A phenylalanine at the very end of the modelled chain is the landmark of this site. It belongs to a DUF2693 domain-containing protein from a Flavobacteriales bacterium, and the binder is a nanobody. Every structure and outcome here is computed, so the verdicts describe predicted interfaces that no experiment has checked.

Target sequence: MNLVKETVAQMKGIPEEKELVEALQKAIFEITFNKLDGEERIMTCTKITDMIPEESRPKTDKKAKEGTVTVWDINAKGWRSFRYDRVTKAVPCIF

Starting nanobody: DVQLVESGGGVVQPGGSLRLSCVASGYDSRFDIMGWYRQAPGKEREKVAHIFSRGTAAYADSAKGRFTISRDESKNTVYLQMNSLRPEDTAAYYCRAGTFTGREGYWGQGTLVTVSS

Folding the sequences together gives this model.
């Protein structure tokens, strides 16, 4: 774990990566992140199994690429990944 | 049955400070996230700050650098330290608390803050 990187994220108000992944398993989040081209993306997403269509649920527990978070994009109805170090906002949608 | 009770509001001069408190009580009142909102007369309610149970906090632009949110897990209490207060901070301040599995969360009754000469 990069302690310096996690500290910078906490100063921005973003939970630690492991904490965010665990929270996504319990809640729907609004995640804001920057794409490589500088464009900001806002995504409503979750890792709650019951909110993912049964046919789209993962059949195996594959390890995520280091530094990335894989989520179900509720509006796009598909899987999406983003890099944790590019997140600028992370909050439960209902909050 | 969960209840949130705010306190610490009052009248203060510009440049002054206030510390708001919100005590959560009730069965199974452990919260994943707590926060402060405010509503000035004639305006929509807006978020001021929130804090996750492990202490990570975020602020509205209007609050950054002047306000500090904190929580005391042993007392099930969230605080808002407000410094360098301005007349535009005048509002009713509301505590909010929620869990990741809850839908709407809970609201307090509000405490009034008035910043005036």

Numbering runs sequentially along each chain, without an antibody scheme. The terminal residue is target Phe95, which follows Val91 and Pro92 on a strand and Ile94 in the tail. Binder Ile33, Tyr37, Lys47, His50 and Arg96 gather around it. CDR2 covers the target's loop from Gly13 to Pro15, while CDR3 reaches the helix bearing Ala23 and Lys26. Each mutant carries its swaps in the nanobody and is compared with the working design, the best so far.

We begin with p.Phe52Gln in CDR2, where the phenylalanine rests on target Pro15 and Pro92. The mutant is far inferior by the score, and no reliable pose emerges. Aromatic rings stack well against prolines, and a flexible, polar amide probably cannot replace that surface.

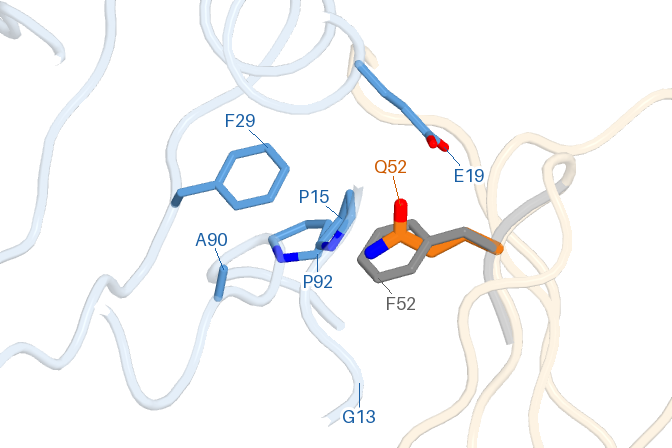
The swap p.Phe52Gln is overlaid on the earlier pose near target Pro15 and Pro92, with the old side chain gray, the new one orange and the target's residues blue. Throughout, dashed lines are the polar contacts of just the one model drawn; a bond that most other predictions lack is treated as absent in the text.

In CDR3, p.Glu104Phe replaces a glutamate that only grazes target Ile94. By the score this mutant is superior, and it becomes the working design. The contacts do not explain the gain: Phe104 has no stable partner on the target, and binder Tyr37 loses its hydrogen bond to the Phe95 backbone. Removing a charge beside a hydrophobic tail may help.

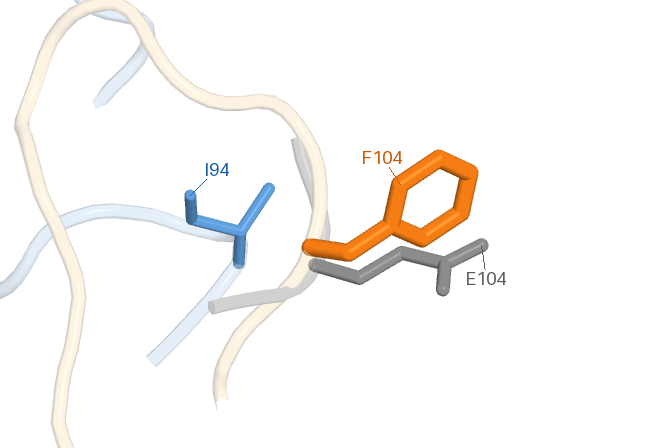
The swap p.Glu104Phe is shown with target Ile94.

Also in CDR3, p.Phe100Tyr adds a hydroxyl to a ring lying against target Ala23, Lys26, Ala27, Phe29 and Pro92. The result is superior, and Tyr100 is carried forward alongside Phe104. The tyrosine keeps the same neighbours and shows no new hydrogen bond. Its polar tip may suit the edge of this patch, though the contacts leave the reason open.

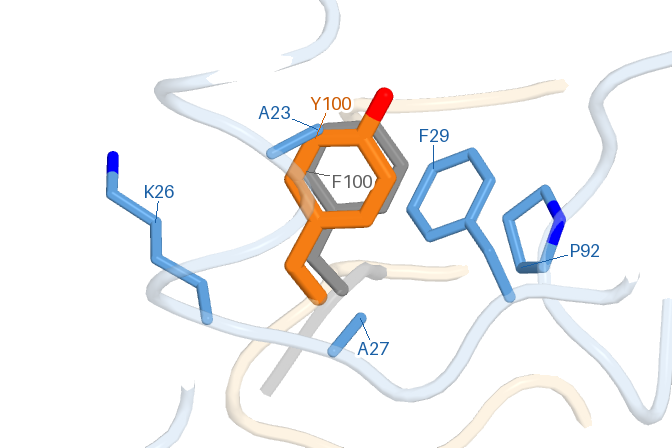
The swap p.Phe100Tyr is shown among target Ala23, Lys26, Ala27, Phe29 and Pro92.

With p.Gly98Arg, a CDR3 glycine that brushes target Phe95 acquires a long, positively charged side chain. The score places it far below the working design. The complex cannot be modelled with confidence, plausibly because there is too little room beside the target's ring.

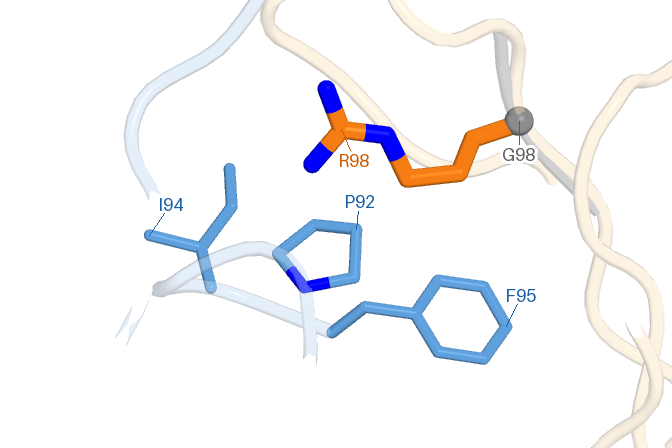
The swap p.Gly98Arg is overlaid on the earlier pose near target Pro92, Ile94 and Phe95.

The swap p.Phe104Ile revisits a ring that, in the current working design, has come to lie against target Pro92 and Phe95. The two designs are about level by the score, and Phe104 stays. Isoleucine merely skims Ile94, which suggests that the ring's packing is dispensable and that another hydrophobic residue can serve.

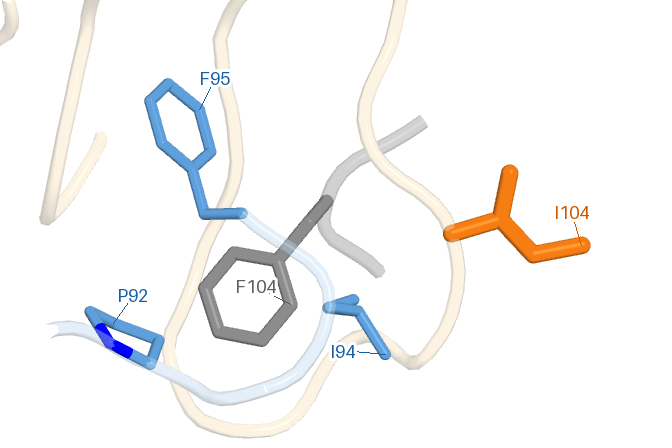
The swap p.Phe104Ile is shown beside target Pro92, Ile94 and Phe95.

Next, p.Tyr100Trp enlarges the ring that meets target Ala23, Lys26, Ala27, Phe29 and Pro92. This mutant proves far inferior. Tryptophan touches all the same residues, so the identity of the neighbours cannot account for the drop. The larger indole may fit less comfortably between helix and strand.

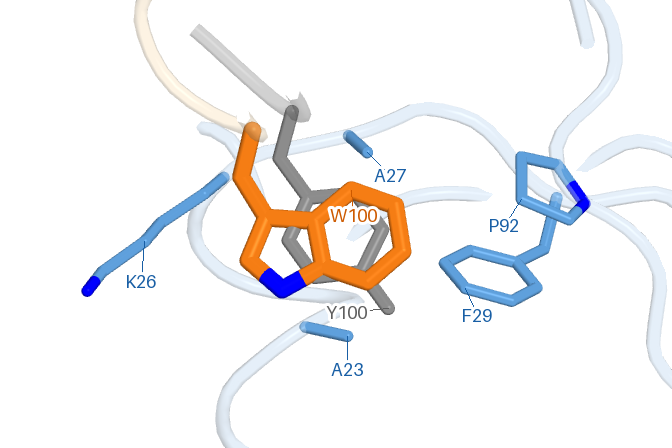
The swap p.Tyr100Trp is shown among target Ala23, Lys26, Ala27, Phe29 and Pro92.

The swap p.Gly98Glu puts an acid in place of the glycine lightly touching target Phe95. By the score it is inferior by a wide margin, and its placement is uncertain. Since both signs of charge fare poorly here, bulk or the burial of any charge is the likely difficulty.

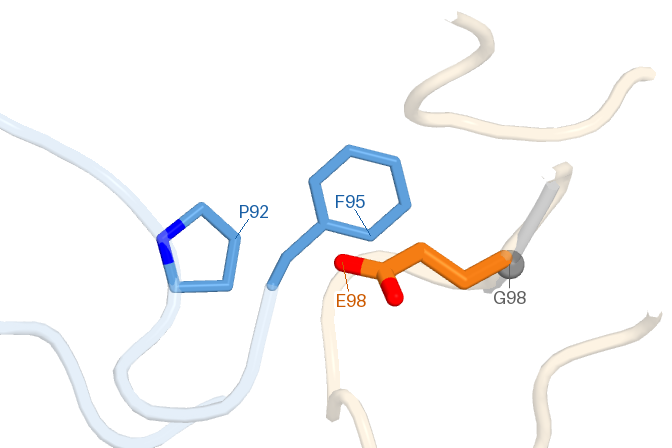
The swap p.Gly98Glu is overlaid on the earlier pose near target Pro92 and Phe95.

In CDR2, p.Thr56Asp changes the threonine nestled against target Gly13, Ile14 and Pro15. A greatly inferior score follows, with no dependable pose. Aspartate lacks threonine's methyl group and sets a charge against a mostly nonpolar loop. Nearby target Glu16 and Glu19 may also repel it.

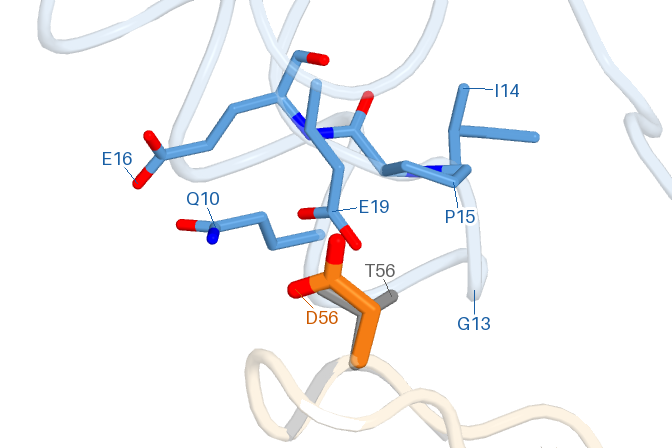
The swap p.Thr56Asp is overlaid on the earlier pose near target Gly13, Ile14, Pro15, Glu16 and Glu19.

The mutant p.His50Trp + p.Arg54Asn + p.Thr56Ile reworks much of CDR2. His50 contacts target Val91 and Phe95, Arg54 leans on Glu19, and Thr56 covers Gly13 to Pro15. The combination is far inferior and yields no trustworthy complex. Crowding by tryptophan or the loss of a positive charge near Glu19 could contribute, but the effects cannot be separated.

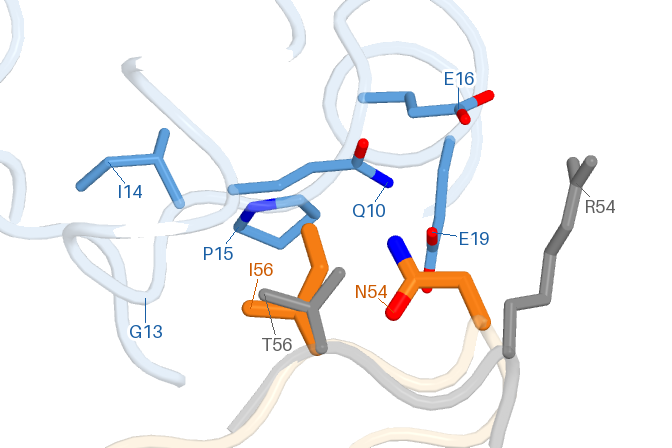
The swaps p.Thr56Ile and p.Arg54Asn are overlaid on the earlier pose near target Gly13, Ile14, Pro15 and Glu19.

At the end of CDR1, p.Gly35Asn gives a side chain to a glycine in faint contact with target Phe95. The score rates this far inferior, and the binder finds no settled position. The glycine probably leaves a hollow that the target's ring needs.

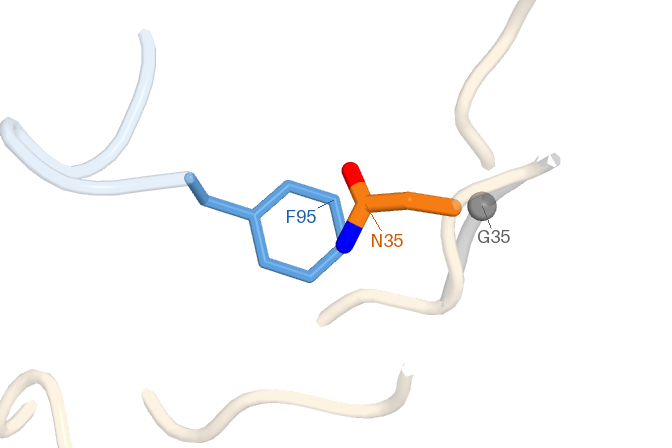
The swap p.Gly35Asn is overlaid on the earlier pose near target Phe95.

Consider p.Phe52Asp + p.Thr56Ser + p.Gly98Val. In the working design Phe52 touches target Pro15, Phe29 and Pro92, Thr56 lies on Gly13 to Pro15, and Gly98 grazes Phe95. The mutant comes out heavily inferior, without a credible pose. Losing the ring at 52 is a reasonable suspect, given the glutamine result, although the other swaps may add to the cost.

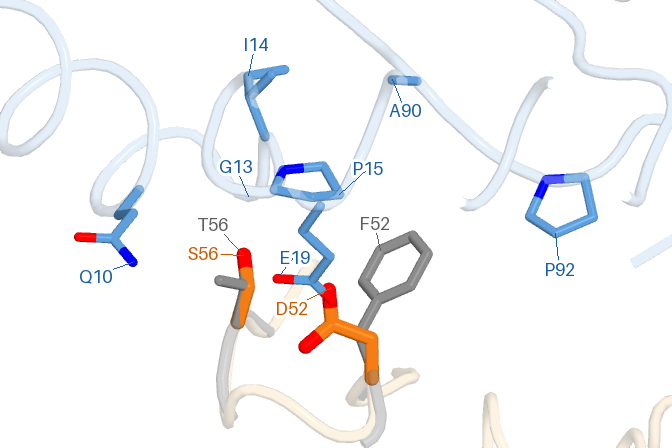
The swaps p.Phe52Asp and p.Thr56Ser are overlaid on the earlier pose near target Gly13, Ile14, Pro15 and Pro92.

With p.His50Ile, the imidazole against target Val91 and Phe95 gives way to a branched hydrocarbon. This is far inferior by the score, and the docking is unresolved. Hydrophobic neighbours do not welcome every hydrophobic residue, and histidine's compact, flat shape or its polarity may matter here.

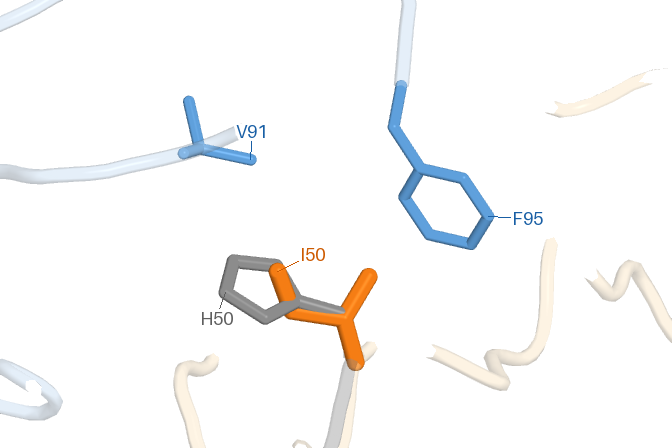
The swap p.His50Ile is overlaid on the earlier pose near target Val91 and Phe95.

In p.Ala58Pro + p.Arg96Phe + p.Phe104Leu, the alanine in CDR2 just reaches target Gly13, and Phe104 meets Pro92 and Phe95. Arg96, in CDR3, hydrogen bonds to the Ile94 backbone while lying against Phe95. The score falls to a far inferior level, and no pose is secure. A phenylalanine side chain cannot donate that hydrogen bond, and proline may distort the backbone, but neither effect is isolated.

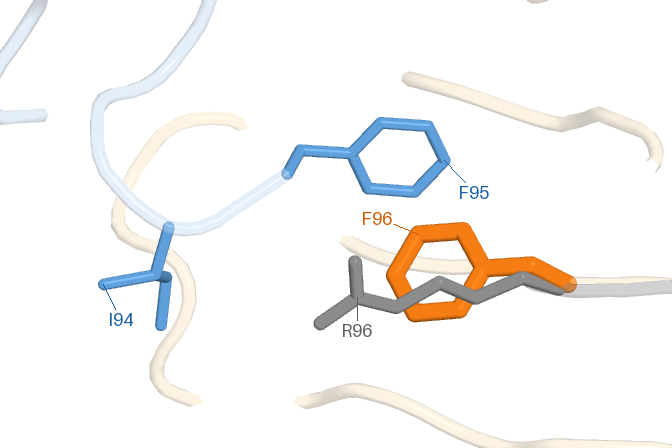
The swap p.Arg96Phe is overlaid on the earlier pose near target Ile94 and Phe95.

The swap p.Tyr100His brings a smaller ring to the patch of target Ala23, Lys26, Ala27, Phe29 and Pro92. It is much inferior to the working design and gives no convincing complex. Taken with tryptophan, this suggests a narrow preference for a single six-membered ring, histidine being perhaps too small and polar.

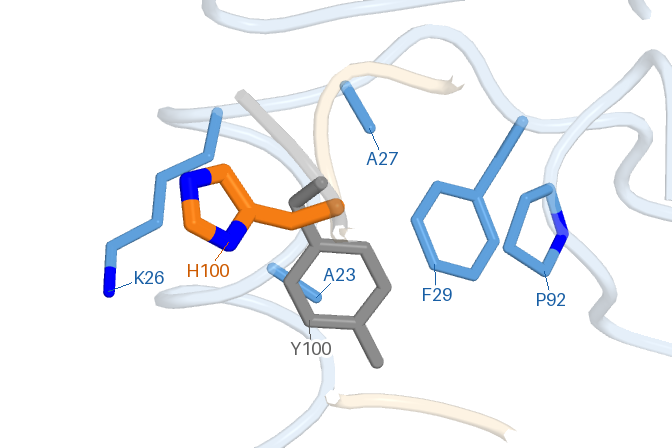
The swap p.Tyr100His is overlaid on the earlier pose near target Ala23, Lys26, Ala27, Phe29 and Pro92.

In p.Gly35Asp, a carboxylate goes where the glycine skims target Phe95. By the score the mutant is far inferior, its pose undetermined. Neutral asparagine fares similarly, so crowding or buried polarity is a likelier explanation than charge alone.

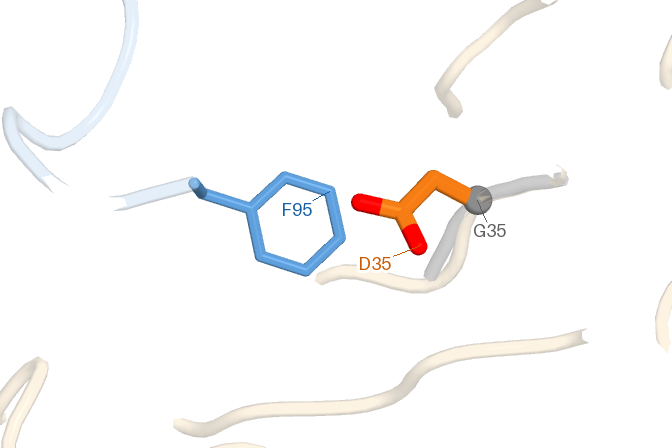
The swap p.Gly35Asp is overlaid on the earlier pose near target Phe95.

The mutant p.Phe52Gly + p.Thr56Ser + p.Phe104Pro alters the ring on target Pro15, Phe29 and Pro92, the threonine on Gly13 to Pro15, and the ring on Pro92 and Phe95. It ranks as vastly inferior, with no reliable arrangement of the chains. Much nonpolar surface disappears at once, and proline may also strain CDR3.

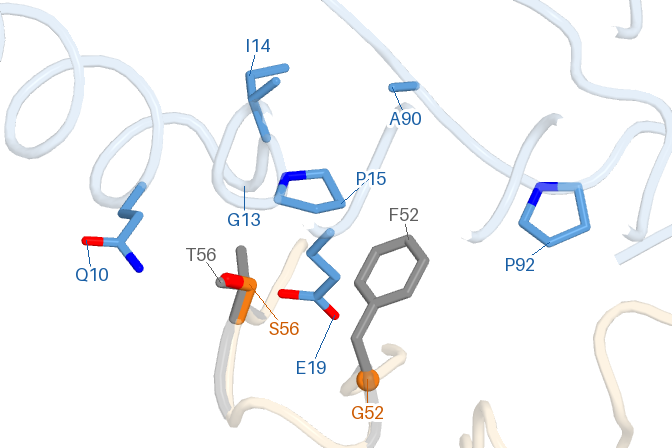
The swaps p.Thr56Ser and p.Phe52Gly are overlaid on the earlier pose near target Gly13, Ile14, Pro15 and Pro92.

Now take p.Ile33Val + p.Arg96Ile + p.Thr101Asp. Ile33 in CDR1 presses on target Pro92 and Phe95, Arg96 contacts Phe95 and bonds to the Ile94 backbone, and Thr101 in CDR3 brushes Lys26. The set is far inferior by the score and cannot be confidently placed. Position 96 again loses its side-chain donor, though the shorter valine or the new acid could also be responsible.

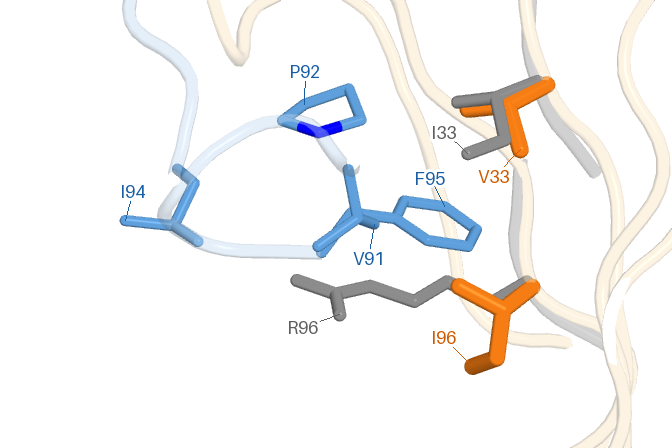
The swaps p.Ile33Val and p.Arg96Ile are overlaid on the earlier pose near target Pro92, Ile94 and Phe95.

The mutant p.Phe52Ser + p.Ala58Pro + p.Gly98Glu changes the ring against target Pro15, Phe29 and Pro92, along with light contacts to Gly13 and Phe95, respectively. Its score is far inferior, and a firm pose is lacking. Glu98 is damaging even alone, so this says little about the other swaps.

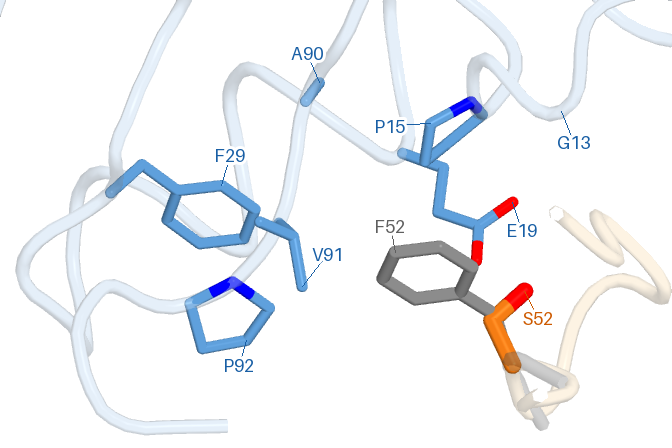
The swap p.Phe52Ser is overlaid on the earlier pose near target Pro15, Phe29 and Pro92.

Within CDR3, p.Arg96Lys + p.Gly98Ala + p.Thr99Ile changes the arginine that engages the target's Ile94 backbone and Phe95, the glycine grazing Phe95, and a threonine with no lasting target contact. The mutant is superior by the score and becomes the working design. Lys96 preserves arginine's interactions, Ala98 now packs against Phe95, and Ile99 lightly touches Ile94. Binder Tyr37 gains packing on Phe95, while Lys47 loses its hydrogen bond to that residue's backbone and His50 leaves Val91. A methyl at 98 may fill a gap too small for longer side chains, but the credit belongs to the swaps together.

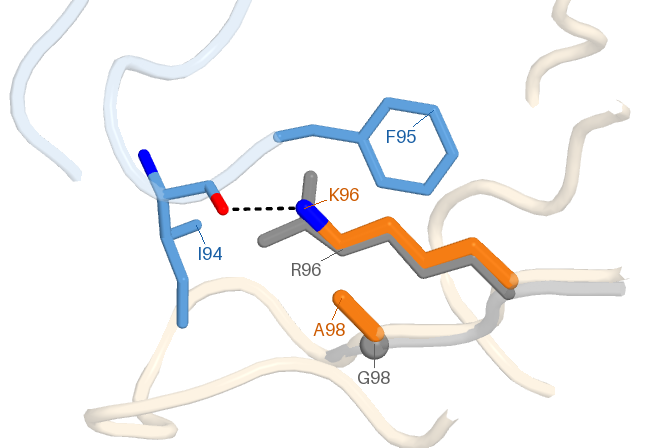
The swaps p.Arg96Lys and p.Gly98Ala are shown with target Ile94 and Phe95.

The best design overall is therefore p.Arg96Lys + p.Gly98Ala + p.Thr99Ile + p.Phe100Tyr + p.Glu104Phe. It is far superior to the starting nanobody by the score, and its interface is predicted with confidence.

Final nanobody: DVQLVESGGGVVQPGGSLRLSCVASGYDSRFDIMGWYRQAPGKEREKVAHIFSRGTAAYADSAKGRFTISRDESKNTVYLQMNSLRPEDTAAYYCKAAIYTGRFGYWGQGTLVTVSS

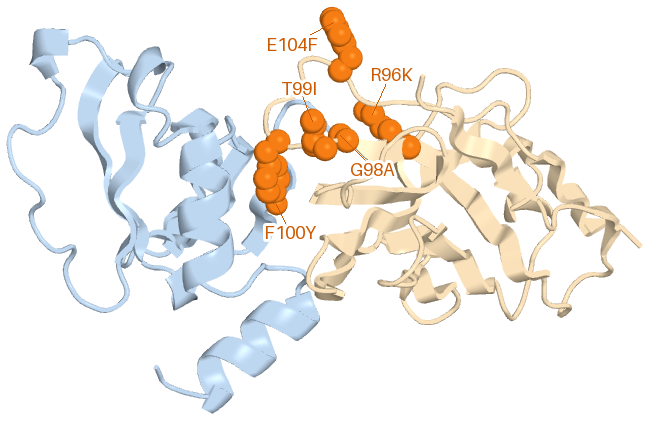
The whole final complex is shown with the target pale blue, the binder pale orange and the side chains that differ from the start as orange spheres.

For this target, the predictions favor a close-fitting pocket around its terminal Phe95, lined by binder Ile33, Tyr37, Lys47, His50, Lys96 and Ala98. They also favor hydrogen bonds to the tail's backbone, from Tyr37 to Phe95 and from a lysine or arginine at 96 to Ile94. Binder position 35 does best as glycine, and 98 as glycine or alanine.

Beyond the pocket, the predictions favor Phe52 across the target's prolines, Thr56 on its loop from Gly13 to Pro15, and tyrosine ahead of phenylalanine at 100, against Ala23, Lys26, Ala27, Phe29 and Pro92. Arg54 remains beside target Glu19, though it is never tested alone, and 104 accepts phenylalanine or isoleucine. The choices to avoid are asparagine or aspartate at 35, long charged side chains at 98, isoleucine at 50, loss of the ring at 52, aspartate at 56, and tryptophan or histidine at 100.